An antibody Fv at the surface of CysO

The starting design was an antibody Fv that sat across strands, loops and helical segments of the sulfur carrier protein CysO from Planctomycetia. All structures and binding outcomes described here were computed, and none was measured.

Starting design: VH: EVQLVESGGGLVQPGGSLRLSCAASGFPSDDSMFHWVRQAPGKGLEWVAYIITDVDYTSYADSVKGRFTISADTSKNTAYLQMNSLRAEDTAVYYCARELSIYDEESGYVILGGFAYWGQGTLVTVSS VL: DIQMTQSPSSLSASVGDRVTITCRASQSIGRNLAWYQQKPGKAPKLLIYSYNRLQSGVPSRFSGSRSGTDFTLTISSLQPEDFATYYCQQVGSLRTTFGQGTKVEIK

Target: MNLVIPTALRKHCDGRKQIELTASTVGDALEGIAKDYPELHAALIGPDGDVASHINLFVNDQNVRDLSGLQTVAGERDELLIVSALAGG

Structure prediction before any mutation:
């Protein structure tokens, strides 16, 4: 699966716009970045081990929180989109 | 003040092209999505396309895929809709819209709550 | 894509009436539904997000509810300014979709 990185987080992964990950679930894919890009991992995964509260992750246009969360199954052709939402007012 | 202002609508013959613009002002600097929504005369709302400007990621309704291209210029905080091979059924008011992003105390997460911000719309008429 | 089936397509009501409008999603969308009001010649106005949360400045006579994939907008006591067309929208997908609309007319 291909992790698509917003500009604000690229400082944590050597300026990469995307990272190709090999795993069967969203959670395993995100743990795959922890060794090489620990600061990116910390931005995406909160201290409780779930997706950080201001981050929405989408697999094929669907929010993983509406699927199986970090246990959501995803294949090598899927894209994992990071949408960092700022709270309006 | 938050504003979205569409422009570029007009009368065009079938098979023609138009380019719409959506200029945004007053938004936080990290707001990264634009949507286009259209409404044919006397009809309902139809989502057309979105762009995640930060990563230049796009998606299109099947009715326009291959004919329309959404793009953005982040330096101008402006989104565009290039409409090619126009058909009579593309006649509509075209709105630019952006999501409400809000912290939800019950879930503990920031959610995307629908389109709180809309432009005034720009009319596209495709007619012989 | 997720389809939204909205009903009725139109209704007639008097000031003071209780009005209900329903939408059904073709699959589960959780809480991810918004309601809009639209008046002729104007852009839609967000009334309700997350199926039951009122947007700022929206009167408390508007409310939303959910049972599974069925969603309801209620106007408890219709006012003259509420004669408009109403739309539901699923936002469970970034490829968002709208219901067909419900025109609320004066009786």

H: and L: mark the binder's heavy and light chains, each numbered sequentially, and unprefixed residues belong to the target. CDR-H2 lay against Val4, Pro6, Thr7 and Leu81, while CDR-H3 covered Ser53, His54, Phe58, Arg65 and Ala85. In the light chain, CDR-L3 met Phe58 and Asp61, and CDR-L1 reached Asp66.

Round 1. Carrying arginine in place of H:Tyr57, the binder formed a stronger predicted interaction than the starting design. The tyrosine had rested on Leu81, whereas the arginine made a salt bridge with Glu79 and H:Val55 took over at Leu81. The charge pairing probably outweighed the CDR-H3 contacts lost at Asn56 and Phe58. This variant became the working design.

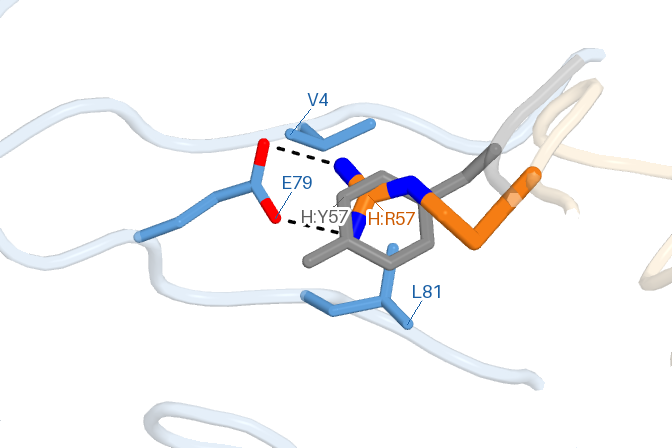
Arginine (orange) in place of H:Tyr57 (gray), with target Val4, Glu79 and Leu81 in blue. Dashes in these pictures mark polar contacts in a single prediction; the description keeps to bonds found in a majority of the models.

Round 2. Leucine in place of H:Tyr109 destabilized the modeled complex and was dropped. Both side chains lay against Ser53 and Arg65, but the broad ring may have suited the long arginine side chain better. Elsewhere, some polar contacts appeared while backbone hydrogen bonds at Thr7 and Leu86 vanished.

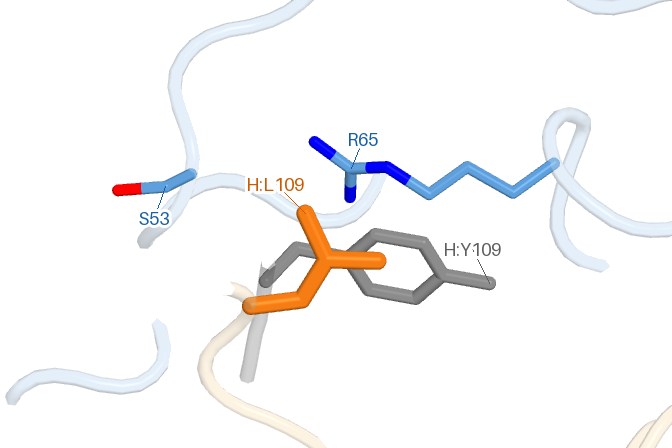
Leucine in place of H:Tyr109, beside target Ser53 and Arg65.

Round 3. Relative to the working design, isoleucine in place of H:Asp54 made the predicted interaction weaker. It preserved the packing against Pro6 and the bonds made through its own backbone, but its hydrocarbon side chain could not hydrogen-bond to the Thr7 backbone. That loss was the likely cost, and aspartate stayed.

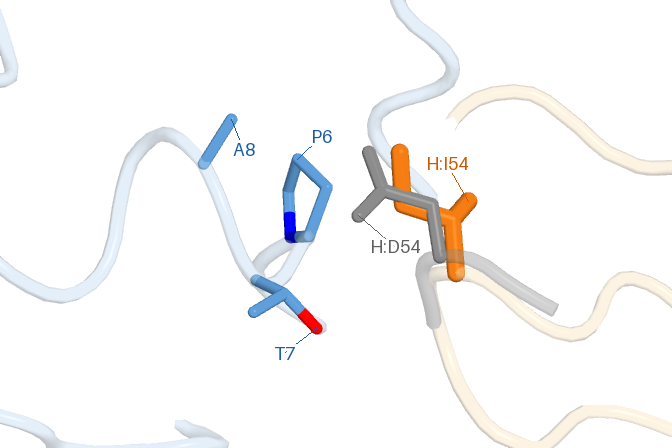
Isoleucine in place of H:Asp54, near target Pro6, Thr7 and Ala8.

Round 4. When tyrosine in place of H:Val110 and phenylalanine in place of L:Gly92 were modeled, the complex was stabilized. The tyrosine kept the backbone bond to Ser53 and the contacts with His54 and Ala85, exchanging Ala87 for Leu86. The phenylalanine settled against Gln62 and Asp66, where glycine had only grazed the surface. Either ring could have helped by covering more of the target, and both were carried forward.

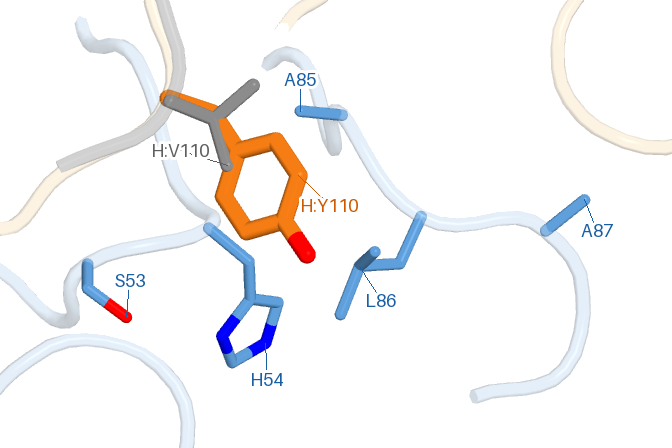
Tyrosine in place of H:Val110, among target Ser53, His54, Ala85, Leu86 and Ala87.

Round 5. For asparagine in place of H:Asp30 with proline in place of L:Arg95, the prediction was greatly weakened binding. The asparagine loosened the contact with Ala87, and the proline gave up the arginine's contact with Asp61, against which H:Tyr50 also stopped packing. Removing a positive charge beside Asp61 while constraining the loop was a plausible cause, though the pair was not separated. Neither change was kept.

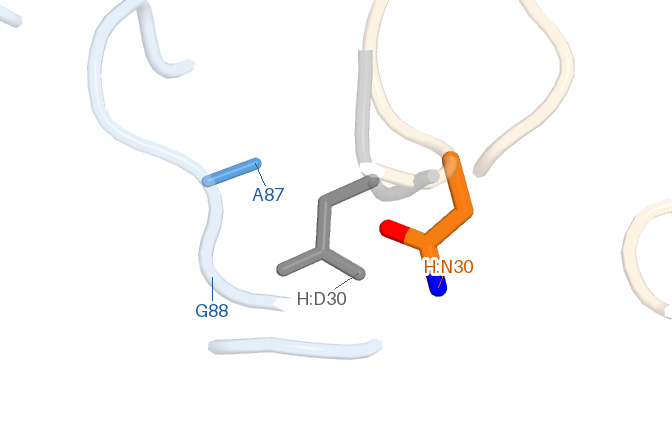
Asparagine in place of H:Asp30, with target Ala87 and Gly88.

Round 6. Once the sequence held arginine in place of H:Pro28 and phenylalanine in place of H:Leu112, expected affinity was about the same. The arginine extended a contact at Ala87 to Gly88 and Gly89. The phenylalanine lay against Phe58, Val83 and Ala85, where leucine had made only glancing contact. The contacts did not explain why this extra packing brought no gain, and the working design stood.

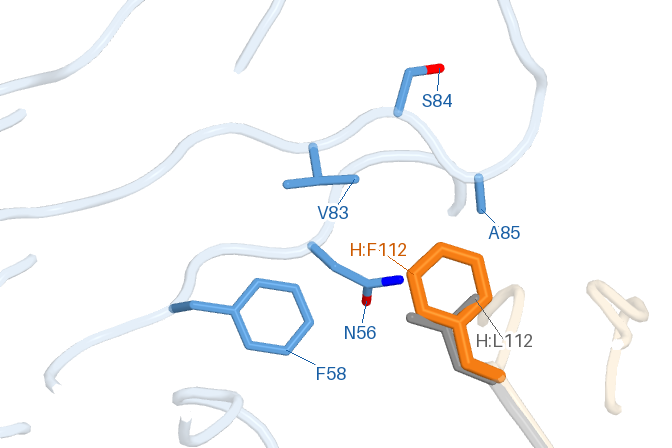
Phenylalanine in place of H:Leu112, near target Asn56, Phe58, Val83 and Ala85.

Round 7. Carrying glycine in place of L:Asn32 and phenylalanine in place of L:Leu94, the binder formed a far weaker predicted interaction than the working design. Glycine removed the hydrogen bond to Asp66. Phenylalanine retained leucine's contacts with Phe58 and Asp61 and added Leu81, but H:Tyr50 and L:Arg95 no longer packed against Asp61. The missing bond, crowding by the ring, or both may have been responsible. The pair was discarded.

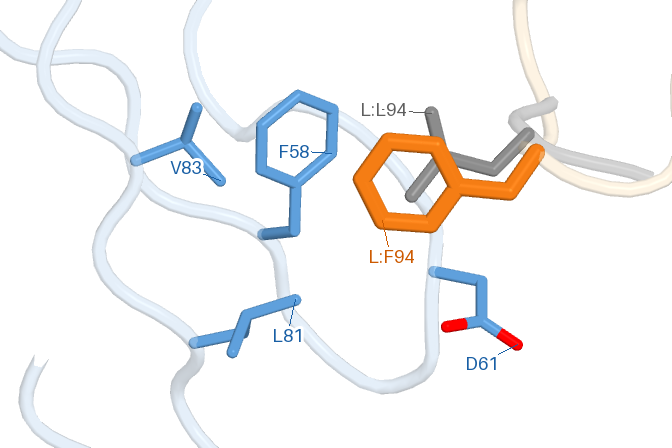
Phenylalanine in place of L:Leu94, with target Phe58, Asp61, Leu81 and Val83.

Round 8. Leucine in place of H:Val55, together with lysine in place of L:Gly30, stabilized the computed complex. Valine had touched Val4 and Pro6, and the longer leucine also reached Ile5 and Leu81. Where glycine had made no lasting contact, lysine lay against Asp66 and hydrogen-bonded to its backbone. H:Asp54 also gained hydrogen bonds to Thr7. Fuller hydrophobic packing and a positive charge near an acid could each have contributed, and both changes entered the working design.

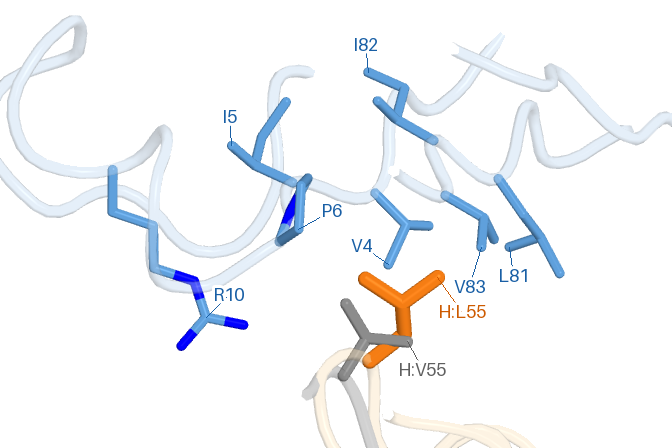
Leucine in place of H:Val55, among target Val4, Ile5, Pro6 and Leu81.

Round 9. Relative to the working design, leucine in place of L:Phe92 made the predicted interaction neither clearly stronger nor weaker. Leucine covered Gln62 and Asp66 as the ring had, although L:Lys30 lost its packing on Asp66. An aromatic side chain therefore seemed unnecessary here, but phenylalanine remained.

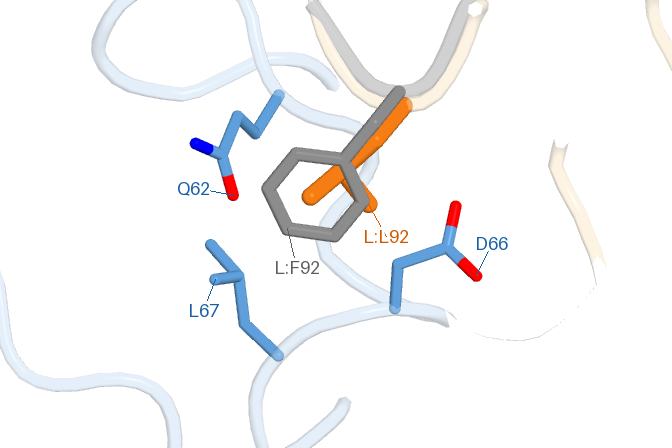
Leucine in place of L:Phe92, beside target Gln62, Asp66 and Leu67.

Round 10. When serine in place of H:Asp30 and valine in place of L:Phe92 were modeled, the complex was essentially unaffected. Serine only brushed Ala87, on which aspartate had rested, and valine kept Asp66 but lost Gln62. Those two contacts appeared to matter little, and neither change was adopted.

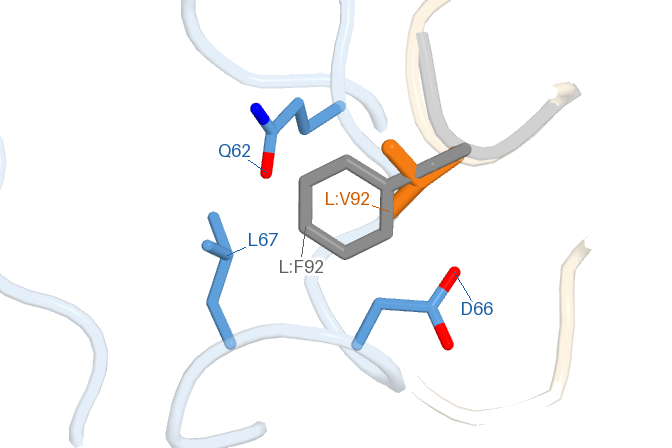
Valine in place of L:Phe92, beside target Gln62, Asp66 and Leu67.

Round 11. For glutamine in place of H:Tyr109 with phenylalanine in place of L:Asn32, the prediction was much weaker binding. Glutamine still met Ser53 and Arg65 and even added a hydrogen bond to Arg65. Phenylalanine replaced the hydrogen bond to Asp66 with simple packing, and L:Lys30 ceased to pack there. As rounds 2 and 7 suggested, losing either the tyrosine ring or the asparagine bond could have been costly. Both changes were set aside.

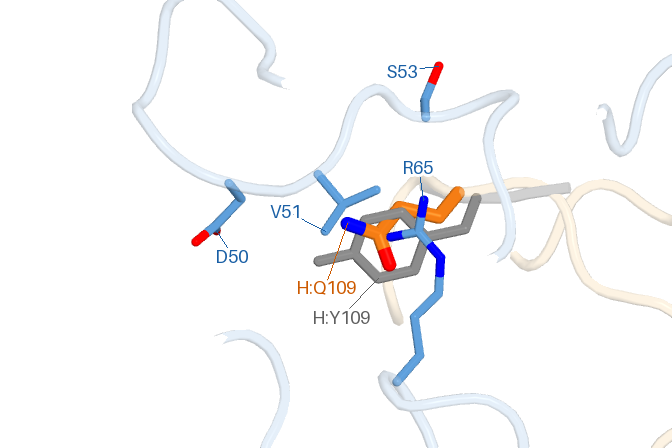
Glutamine in place of H:Tyr109, near target Asp50, Val51, Ser53 and Arg65.

Round 12. Once the sequence held phenylalanine in place of H:Leu55 and arginine in place of H:Tyr110, expected affinity was far lower. The phenylalanine lost Leu81, while H:Ile52 lost Val83 and H:Arg57 lost Val4. The new arginine kept Ser53 and His54 and bonded to the Gly88 backbone, but gave up Ala85 and Leu86. Both sites thus shed hydrophobic packing, a likely reason for the decline, and neither change survived.

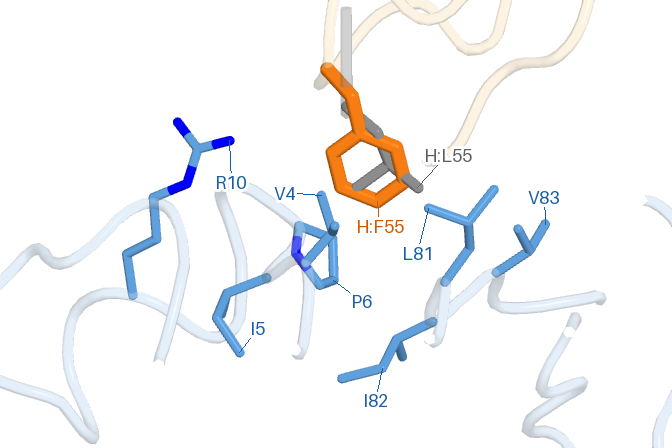
Phenylalanine in place of H:Leu55, with target Val4, Ile5, Pro6, Leu81 and Val83.

Round 13. Carrying asparagine in place of L:Leu94, the binder formed a much weaker modeled interaction than the working design. Leucine had packed against Phe58 and Asp61 and shared a backbone hydrogen bond with Asp61. The polar asparagine held no stable contact, and the binder shifted on the target. This suggested that the leucine was a hydrophobic anchor, and it was retained.

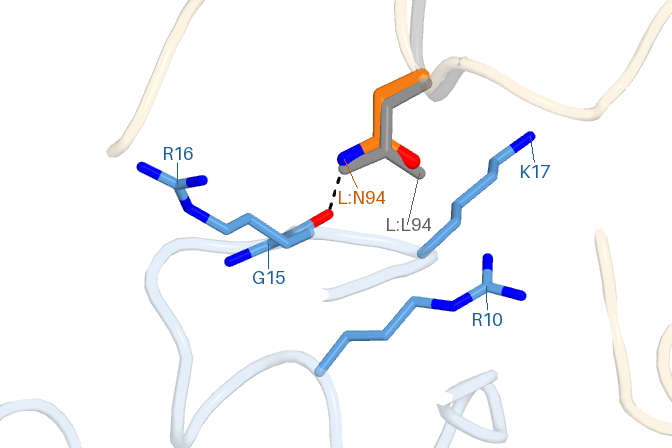
Asparagine in place of L:Leu94, with the earlier binder overlaid on the variant's pose and target Arg10, Gly15, Arg16 and Lys17 drawn.

Round 14. Tyrosine in place of H:Leu55 destabilized the predicted complex and was not kept. It gained a hydrogen bond to the Ile82 backbone but lost Leu81. As in round 12, H:Ile52 parted from Val83 and H:Arg57 from Val4, implying that an aromatic ring fitted this space poorly.

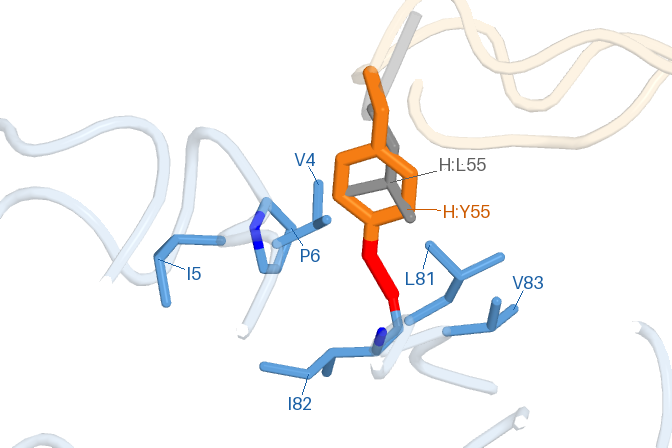
Tyrosine in place of H:Leu55, among target Val4, Ile5, Pro6, Leu81, Ile82 and Val83.

Round 15. Relative to the working design, glycine in place of H:Asp30 with valine in place of H:Gly108 left the computed interaction about as strong. The first change removed the Ala87 contact, and the valine merely skimmed Ser53, as glycine had. Both positions seemed peripheral, and the working design was unchanged.

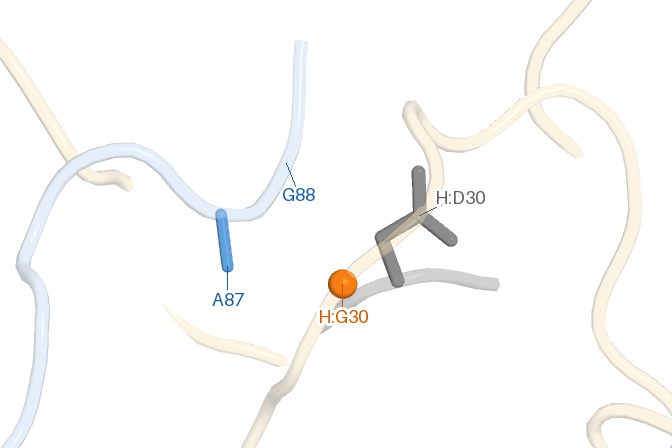
Glycine in place of H:Asp30, with target Ala87 and Gly88.

The best design was the one from round 8, carrying H:Leu55, H:Arg57, H:Tyr110, L:Lys30 and L:Phe92. It was predicted to bind far better than the starting design, and its interface was modeled with confidence.

Final design: VH: EVQLVESGGGLVQPGGSLRLSCAASGFPSDDSMFHWVRQAPGKGLEWVAYIITDLDRTSYADSVKGRFTISADTSKNTAYLQMNSLRAEDTAVYYCARELSIYDEESGYYILGGFAYWGQGTLVTVSS VL: DIQMTQSPSSLSASVGDRVTITCRASQSIKRNLAWYQQKPGKAPKLLIYSYNRLQSGVPSRFSGSRSGTDFTLTISSLQPEDFATYYCQQVFSLRTTFGQGTKVEIK

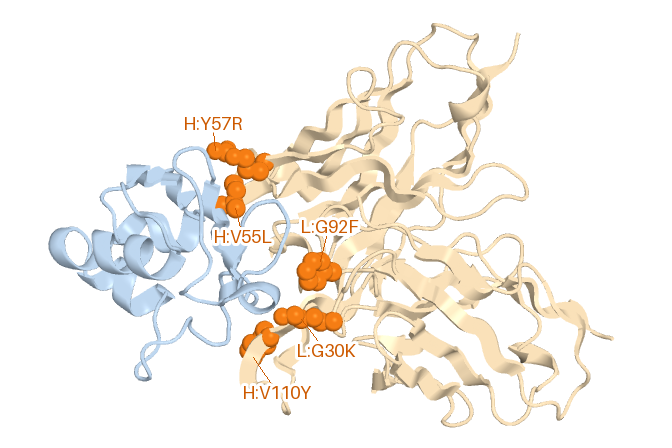
The final complex, with the target pale blue, the binder pale orange and the side chains that differ from the start as orange spheres.

The predictions favored well-fitted hydrophobic side chains flanked by polar partners. In CDR-H2, that meant aspartate at H:54 to hydrogen-bond with Thr7, leucine at H:55 to span Val4 and Leu81, and arginine at H:57 to pair with Glu79. In CDR-H3, they favored tyrosine at H:109 against Arg65 and at H:110 against His54, Ala85 and Leu86. The light chain did best with L:Leu94 on Phe58, L:Arg95 beside Asp61, and L:Lys30 and L:Asn32 bonding to Asp66. Phenylalanine, leucine and valine served similarly at L:92. Support for H:Tyr110, L:Lys30, L:Asn32 and L:Arg95 came only from paired changes and was less certain. The predictions argued against aromatic bulk at H:55, a polar replacement for L:Leu94, loss of the ring at H:109, and removal of side-chain hydrogen bonds to Thr7 or, probably, Asp66. Extra contact around Ala87 offered no evident benefit.